The site on this DinB family protein asks a binder to satisfy two kinds of chemistry at once. Aromatic side chains on a helix and the loop that follows it offer nonpolar surface, while acidic residues nearby need water or a polar partner.

The target sequence is: MSEKSDLLRHFLASIAYHATKAIKDAPGCYQELDIGKGVRTPREILHHITGVLSYAHSFYEHYDTTYFEDKPWDGEVKHFYETLANLDRSLSEKRQGEVTEEQLLQGPLSDSMAHIGQLLMLRRLAGSPVPSENFIYADIRRGVVGPDQPEPVAPDEKP

The starting design is a 64-residue minibinder: MFKLNTVEELKEYIEELVKEIPDEREIRRSVYYALIESDLSQKEIKEVLKILERKLKEKEKENQ

The predicted pose of the binder on its target:
Amino acid sequence: MSEKSDLLRHFLASIAYHATKAIKDAPGCYQELDIGKGVRTPREILHHITGVLSYAHSFYEHYDTTYFEDKPWDGEVKHFYETLANLDRSLSEKRQGEVTEEQLLQGPLSDSMAHIGQLLMLRRLAGSPVPSENFIYADIRRGVVGPDQPEPVAPDEKP
Amino acid sequence: MFKLNTVEELKEYIEELVKEIPDEREIRRSVYYALIESDLSQKEIKEVLKILERKLKEKEKENQ
């Protein structure tokens, strides 16, 4: 039934909303911030998120290996949103996938959100923290998976 | 653990997949995921992808 697919598409919109908070207005020093200890840079983390979302998309359509090419930050940002849009489109068109909605949710989608948390933490470590908000009230809408996200509805007054 | 981190490990994995898995798309997805999880360099990733395409072409010819 399309109810599960609609919920997954809402989660994709949530991924876009959270990722955009990390990406928007990020200073130039953020992109390659290297804190050591085996921690990926923000560019490398975003590259990995895009790869995981491409893997999710591959259960619906053919895999495009250009996702493995290293790109500068702006290219990685562009590919992230393109990959989100492709996956959202596949879910909206309701092709029978080779995995369940639960597997997509528990696997690549949850993995993507966890890595977005790493991007947000690194914003603080770069000296450019992202303000908090109460996400239950965020204007997250199914199908809105691009970089133009609405302003917070319930922002925290302290960053 | 299935973290594969050398070109030789990925090549061996590809050889196993080609023997065991009939569906080319499933083989590709499995290799792509292993690459996403790996610490391979860009050069090493390109080499593995080249090996994958060669093995898939060989498999397709055997099935003709």

The binder's second and third helices face the target's helical stretch from H47 to Y60, its loop through D70, and E98. All structures and binding effects described here come from computation, not experiment. Substitutions always refer to the binder, and each candidate is built on the current lead, initially the starting design.

## Candidate 1: Q42N, E62K

Both positions lie in helix 3. Q42 hydrogen-bonds to the backbone of target F68 and D70 and rests against E69 and D70, while E62 makes no lasting contact. In a word, the prediction is neutral, and the lead stays. N42 only grazes target D70, suggesting that the glutamine's contacts add little here.

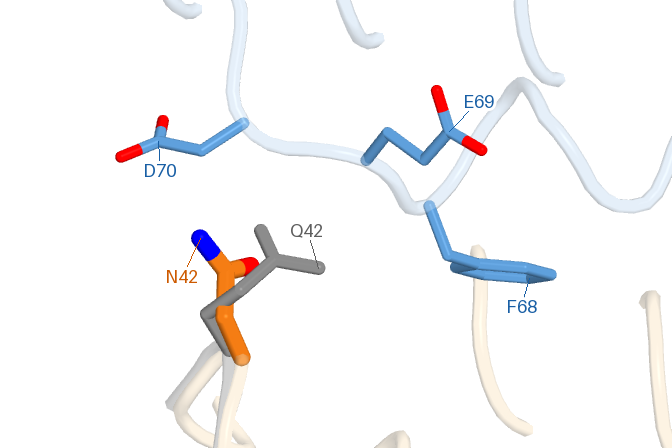
Q42N beside target F68, E69 and D70, with the old side chain gray, the new one orange and target residues blue. The close-ups each come from a single predicted structure, whose polar contacts are dashed; the text counts only contacts that most of the models share.

## Candidate 2: Y32F

Y32, in helix 2, lies against target Y63, T65 and F68. Under Y32F, the interface is predicted to become stronger, and this becomes the current lead. F32 keeps target Y63 and F68 and exchanges T65 for S54, Y55 and Y67, although binder Q42 loses some packing. Without its hydroxyl, the ring probably settles better among the target's aromatics.

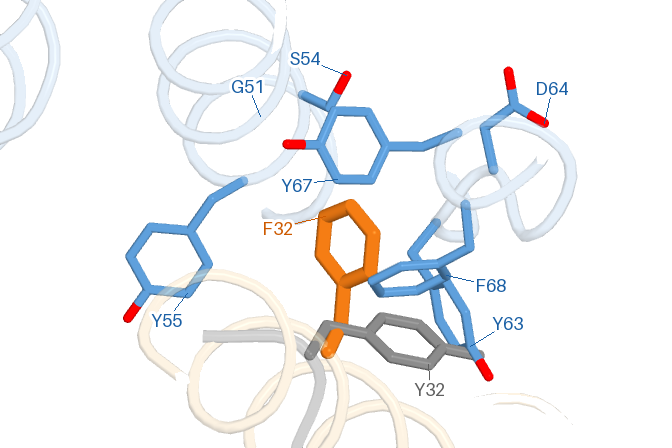
Y32F among target S54, Y55, Y63, Y67 and F68.

## Candidate 3: I36E

I36, in helix 2, covers target G51 and Y67. The modelled binder is far looser than the current lead, with no reliable bound arrangement. A carboxylate is probably costly to bury against a glycine and an aromatic ring.

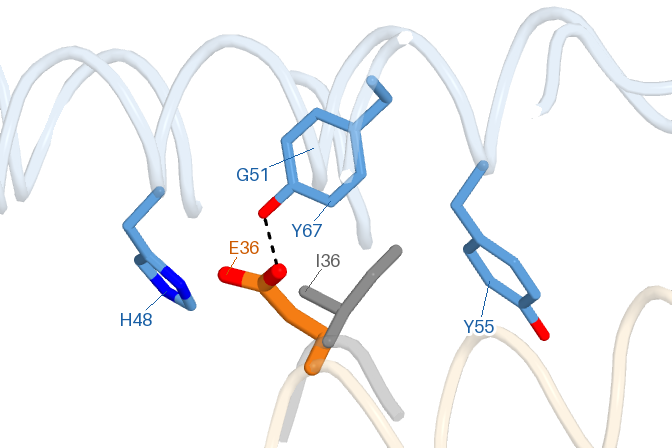
I36E near target H48, G51, Y55 and Y67.

## Candidate 4: R25S, Y33F, I36T, E37F

Along helix 2, R25 brushes target H62 and E98, Y33 meets Y55, I36 covers G51 and Y67, and E37 grazes H48. These substitutions yield a binder expected to grip much less firmly. Its placement is uncertain. Added polarity at position 36 would echo I36E, but no single change can be blamed.

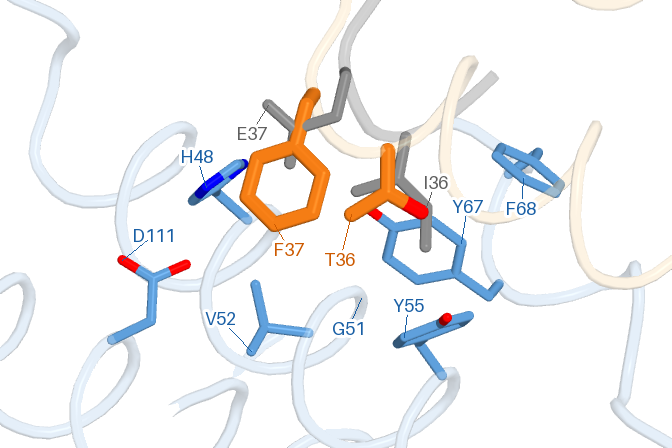
I36T and E37F near target H48, G51, Y67 and D111.

## Candidate 5: Y33W, L35I, E37L, I45D

Y33 meets target Y55 and E37 grazes H48, while binder L35 and I45 contact target F68 from helices 2 and 3. The set is predicted to weaken binding. W33 adds target V52, L37 has no stable partner, and I35, D45 and now binder L49 all touch target F68. Placing aspartate's charge against that ring may outweigh the extra packing.

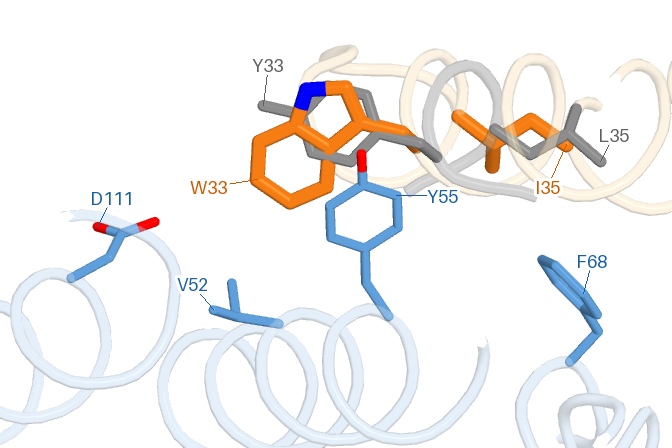
Y33W and L35I with target V52, Y55 and F68.

## Candidate 6: F32Y, Y33F

F32 sits among target S54, Y55, Y63, Y67 and F68, and Y33 leans on Y55. Carrying both substitutions, the binder is expected to attach less firmly. F33 keeps target Y55, but Y32 returns to Y63, T65 and F68, which makes the restored hydroxyl the likelier cause.

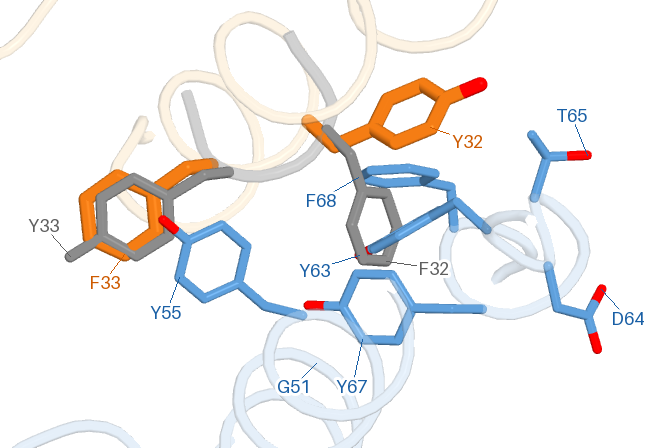
F32Y and Y33F with target Y55, Y63, T65, Y67 and F68.

## Candidate 7: R28W, R29F

In helix 2, R28 rests on target Y63. R29 lies along target Y55, S58 and F59, hydrogen-bonds to the S58 backbone and forms a salt bridge with E98. The predicted verdict is much worse, and no dependable complex emerges. Phenylalanine cannot replace the polar bonds of R29, and either new ring might crowd the site.

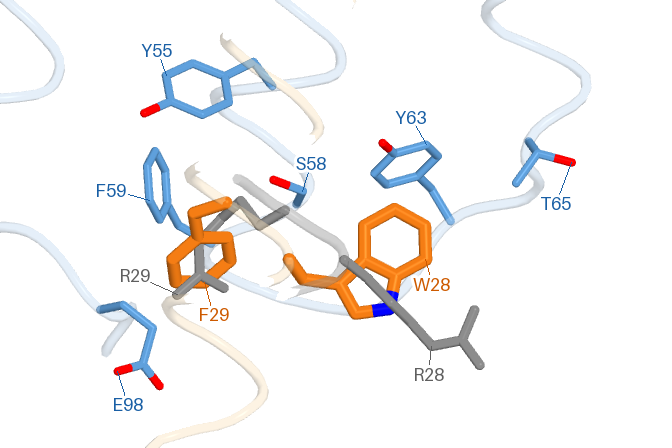
R29F and R28W near target Y55, S58, F59, Y63 and E98.

## Candidate 8: R29L, F32H, Q42N, I45Q

R29 pairs with target E98, F32 occupies the aromatic cluster, Q42 skims F68 through D70, and I45 meets F68. Under these substitutions, the computed interface becomes far weaker. The binder finds no clear position, plausibly because it loses a salt bridge while two nonpolar contacts turn polar.

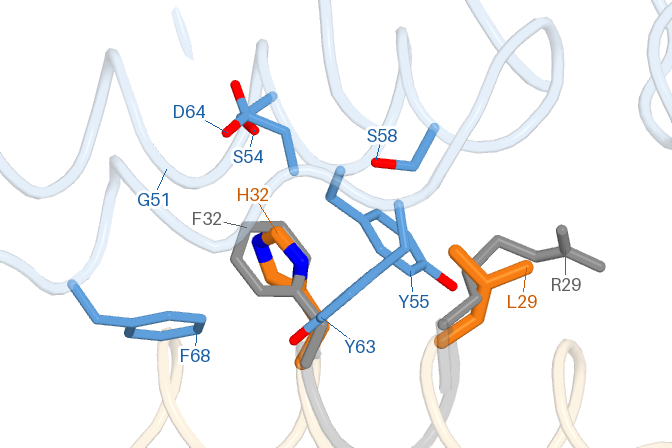
F32H and R29L near target S54, Y55, S58, Y63 and F68.

## Candidate 9: R28A, Q42K

R28 rests on target Y63, and Q42 only skims F68, E69 and D70. The result is a tighter predicted binder, and both substitutions enter the current lead. K42 lies against target D70 and forms a salt bridge with it, while A28 just reaches H62 and Y63. The charge pair is a plausible source of the gain, though neither change is tested alone.

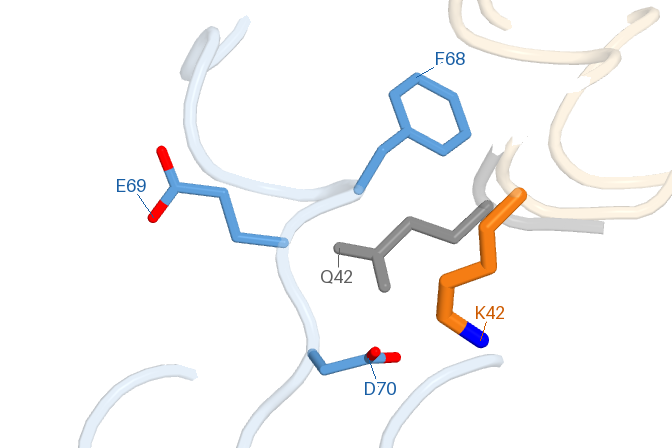
Q42K beside target F68, E69 and D70.

## Candidate 10: F32Q, E37K

F32 fills the target's aromatic cluster, and E37 sits near the like charge of target D111. The pair yields a much weaker modelled grip, with no trustworthy placement. Losing the ring probably costs more than any relief of repulsion returns.

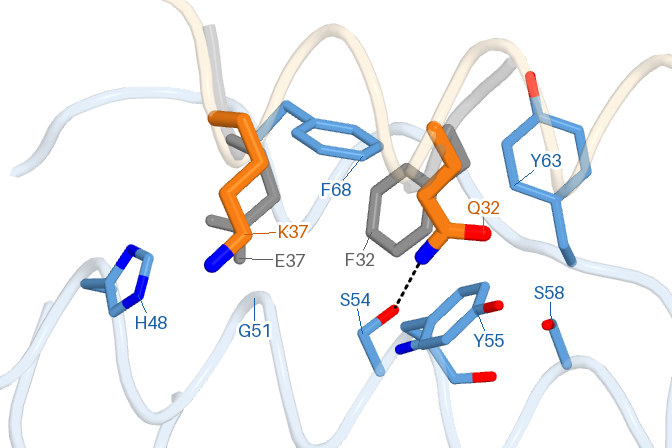
F32Q and E37K near target H48, Y55, Y63 and F68.

## Candidate 11: R25A, F32V, Y33Q, I45R

In this lead, R25 hydrogen-bonds to the backbone of target S58 and Y60. F32 fills the cluster, Y33 meets target Y55, and I45 meets F68. Computation predicts sharply weakened binding and leaves the contacts unresolved. Removing two adjacent rings is a likely contributor.

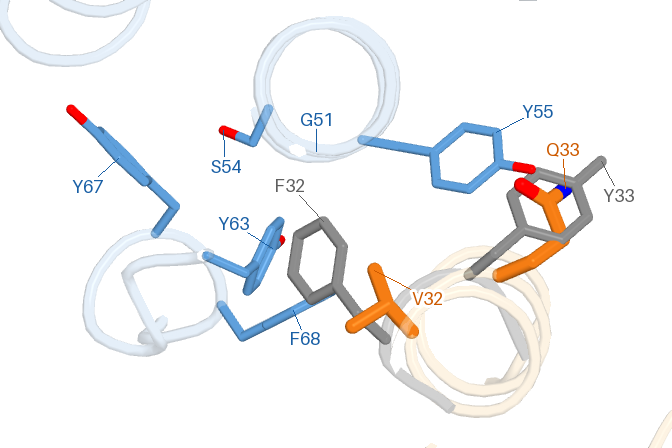
F32V and Y33Q among target Y55, Y63, Y67 and F68.

## Candidate 12: E37N, K42F

E37 lies near target D111, and K42 pairs with target D70. Carrying these substitutions, the binder is predicted to attach far less firmly. N37 grazes target H48, while F42 lies against F68 and E69 and gives up the salt bridge. This acidic stretch of loop seems to prefer a polar partner.

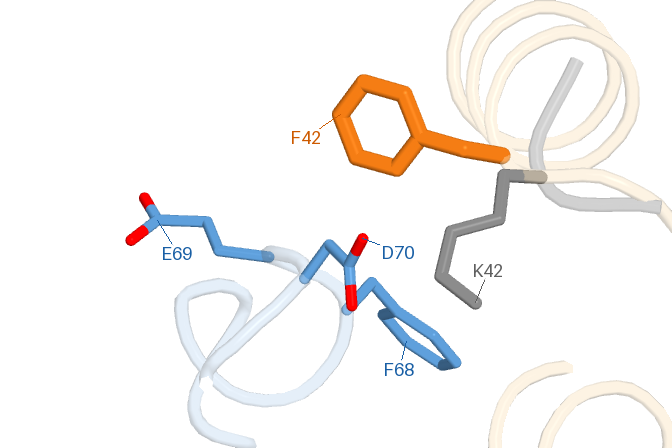
K42F beside target F68, E69 and D70.

## Candidate 13: F32Y

F32 contacts target S54, Y55, Y63, Y67 and F68. Summed up briefly, the prediction is far worse. Y32 retains only target Y63 and F68. This isolates the hydroxyl, which apparently keeps the ring from seating against the target helix.

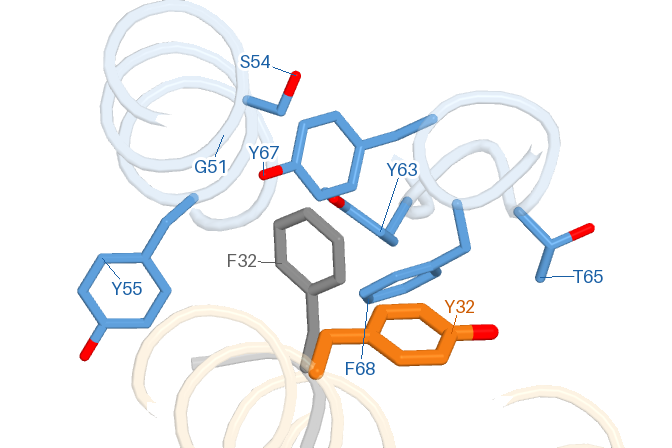
F32Y among target S54, Y55, Y63, Y67 and F68.

## Candidate 14: Y33N

Y33 leans on target Y55. Under Y33N, the interface is expected to become weaker. N33 still touches Y55, and binder A28 gains contact with target Y63, so the contacts alone do not explain the loss. A small amide may cover the ring less well.

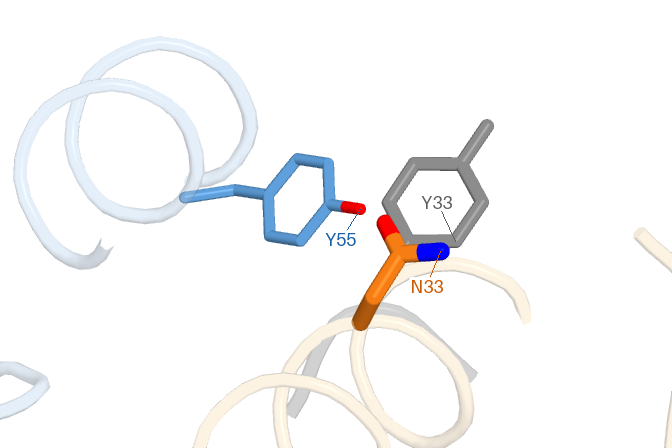
Y33N beside target Y55.

## Candidate 15: E24K, E37N, K42N, I45A

E24, in helix 2, has no lasting contact. E37 lies near target D111, K42 pairs with D70, and I45 meets F68. The resulting binder is computed to be tighter and becomes the current lead.

N42 rests on target F68 and hydrogen-bonds to its backbone and to D70. A45 keeps target F68, N37 grazes H48, and K24 has no steady partner. Elsewhere, the backbone of binder I36 gains a hydrogen bond to target H48, and binder A28 and L49 settle against Y63. Binder R29 loses target Y55 and its bond to the S58 backbone. Shorter side chains and less negative charge may allow a closer fit, but the credit cannot be divided.

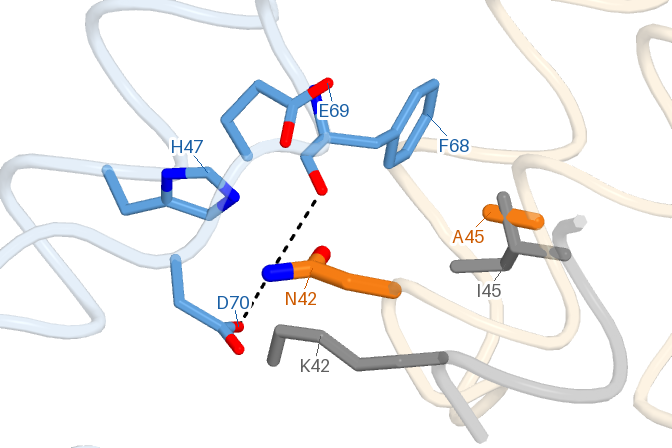
K42N and I45A with target H47, F68, E69 and D70.

## Candidate 16: R29K, N37W

R29 lies on target S58 and F59 and pairs with E98, while N37 grazes H48. These substitutions yield a binder predicted to grip far less firmly. K29 keeps the same partners and W37 reaches target H48, V52 and D111, but binder I36 loses V52 and Y67. The bulky indole may displace its neighbor, or lysine may be a poor stand-in for arginine.

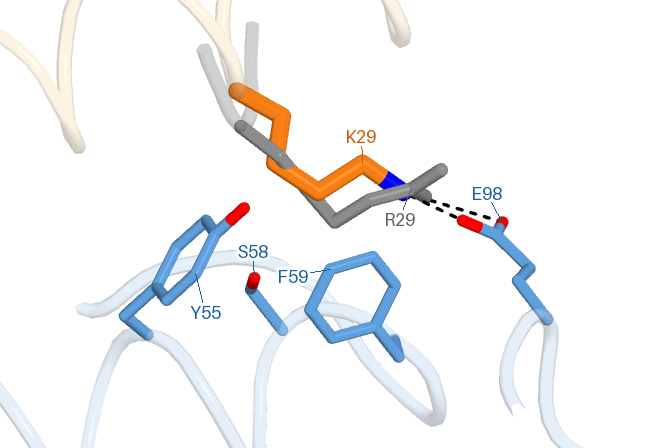
R29K with target Y55, S58, F59 and E98.

## Candidate 17: R29E

This substitution reverses the charge of R29, which spans target S58, F59 and E98. It is predicted to weaken binding greatly. E29 keeps only target F59, and binder E53 loses its hydrogen bond to target Y63, although binder R25 gains one to the F59 backbone. Losing the salt bridge to E98 is the likely main cost.

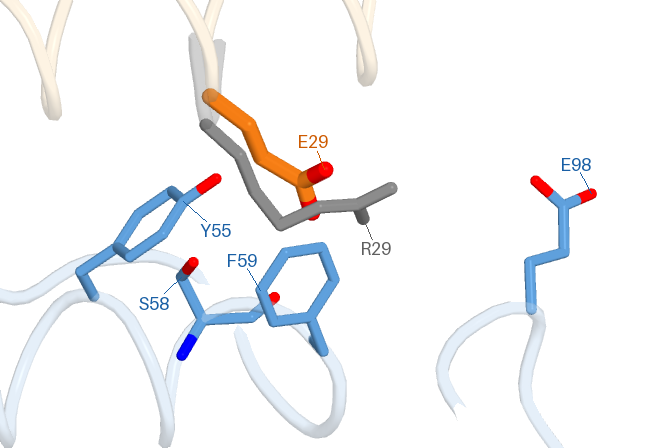
R29E with target Y55, S58, F59 and E98.

## Candidate 18: R29G, L35F, I36F, A45V

R29 pairs with target E98, L35 and A45 touch target F68, and I36 covers target G51, V52 and Y67 while its backbone bonds to H48. Carrying this set, the binder is expected to attach much less firmly. No reliable complex forms in the model. Glycine removes the charge pair and may destabilize helix 2, while the larger side chains may overfill the interface.

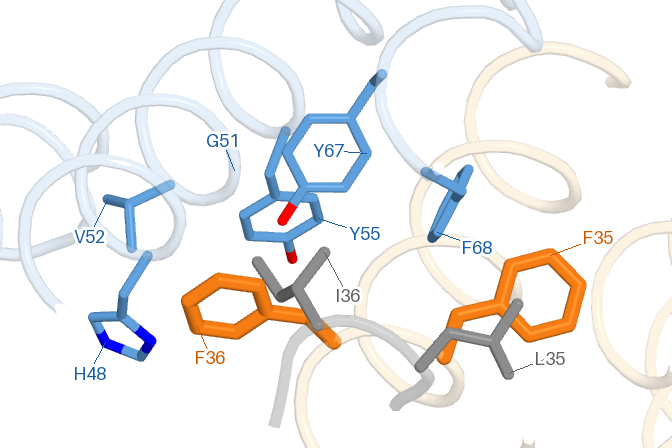
I36F and L35F near target H48, G51, V52, Y67 and F68.

## What the target asks of a binder

The best design overall is candidate 15: MFKLNTVEELKEYIEELVKEIPDKREIARSVFYALINSDLSNKEAKEVLKILERKLKEKEKENQ

It carries E24K, R28A, Y32F, E37N, Q42N and I45A. Its predicted binding is far better than that of the starting design, and its interface is modelled with confidence.

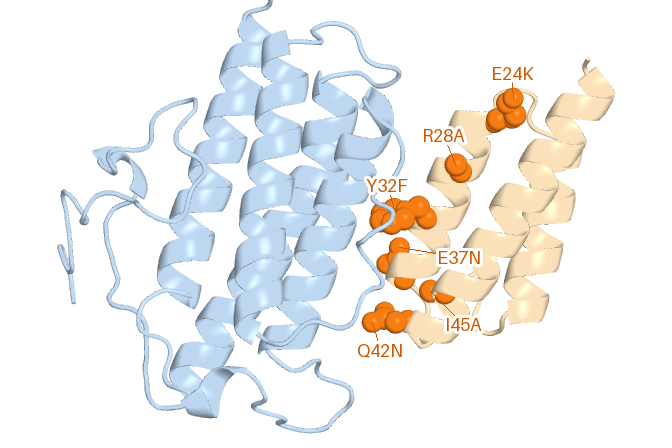
The final complex, with the target pale blue, the binder pale orange and side chains that differ from the start as orange spheres.

The predictions favor a nonpolar center on binder helix 2. The clearest preference is for phenylalanine at position 32, among target Y55, Y63, Y67 and F68, where even tyrosine does worse. Beside it, they favor isoleucine at 36 over target G51, and tyrosine over asparagine at 33 against Y55. Binder L35, A45 and L49 give target F68 aliphatic surroundings.

At the edges, the predictions favor polar partners for the target's acids: arginine at binder position 29 for E98, and lysine or asparagine at 42 for D70. The support at 42 comes only from combined substitutions, as does that for a small, neutral residue at 37. The models argue against acids at 29 or 36 and a hydroxyl at 32, and more tentatively against charge at 45 and large aromatic rings at 37 or 42.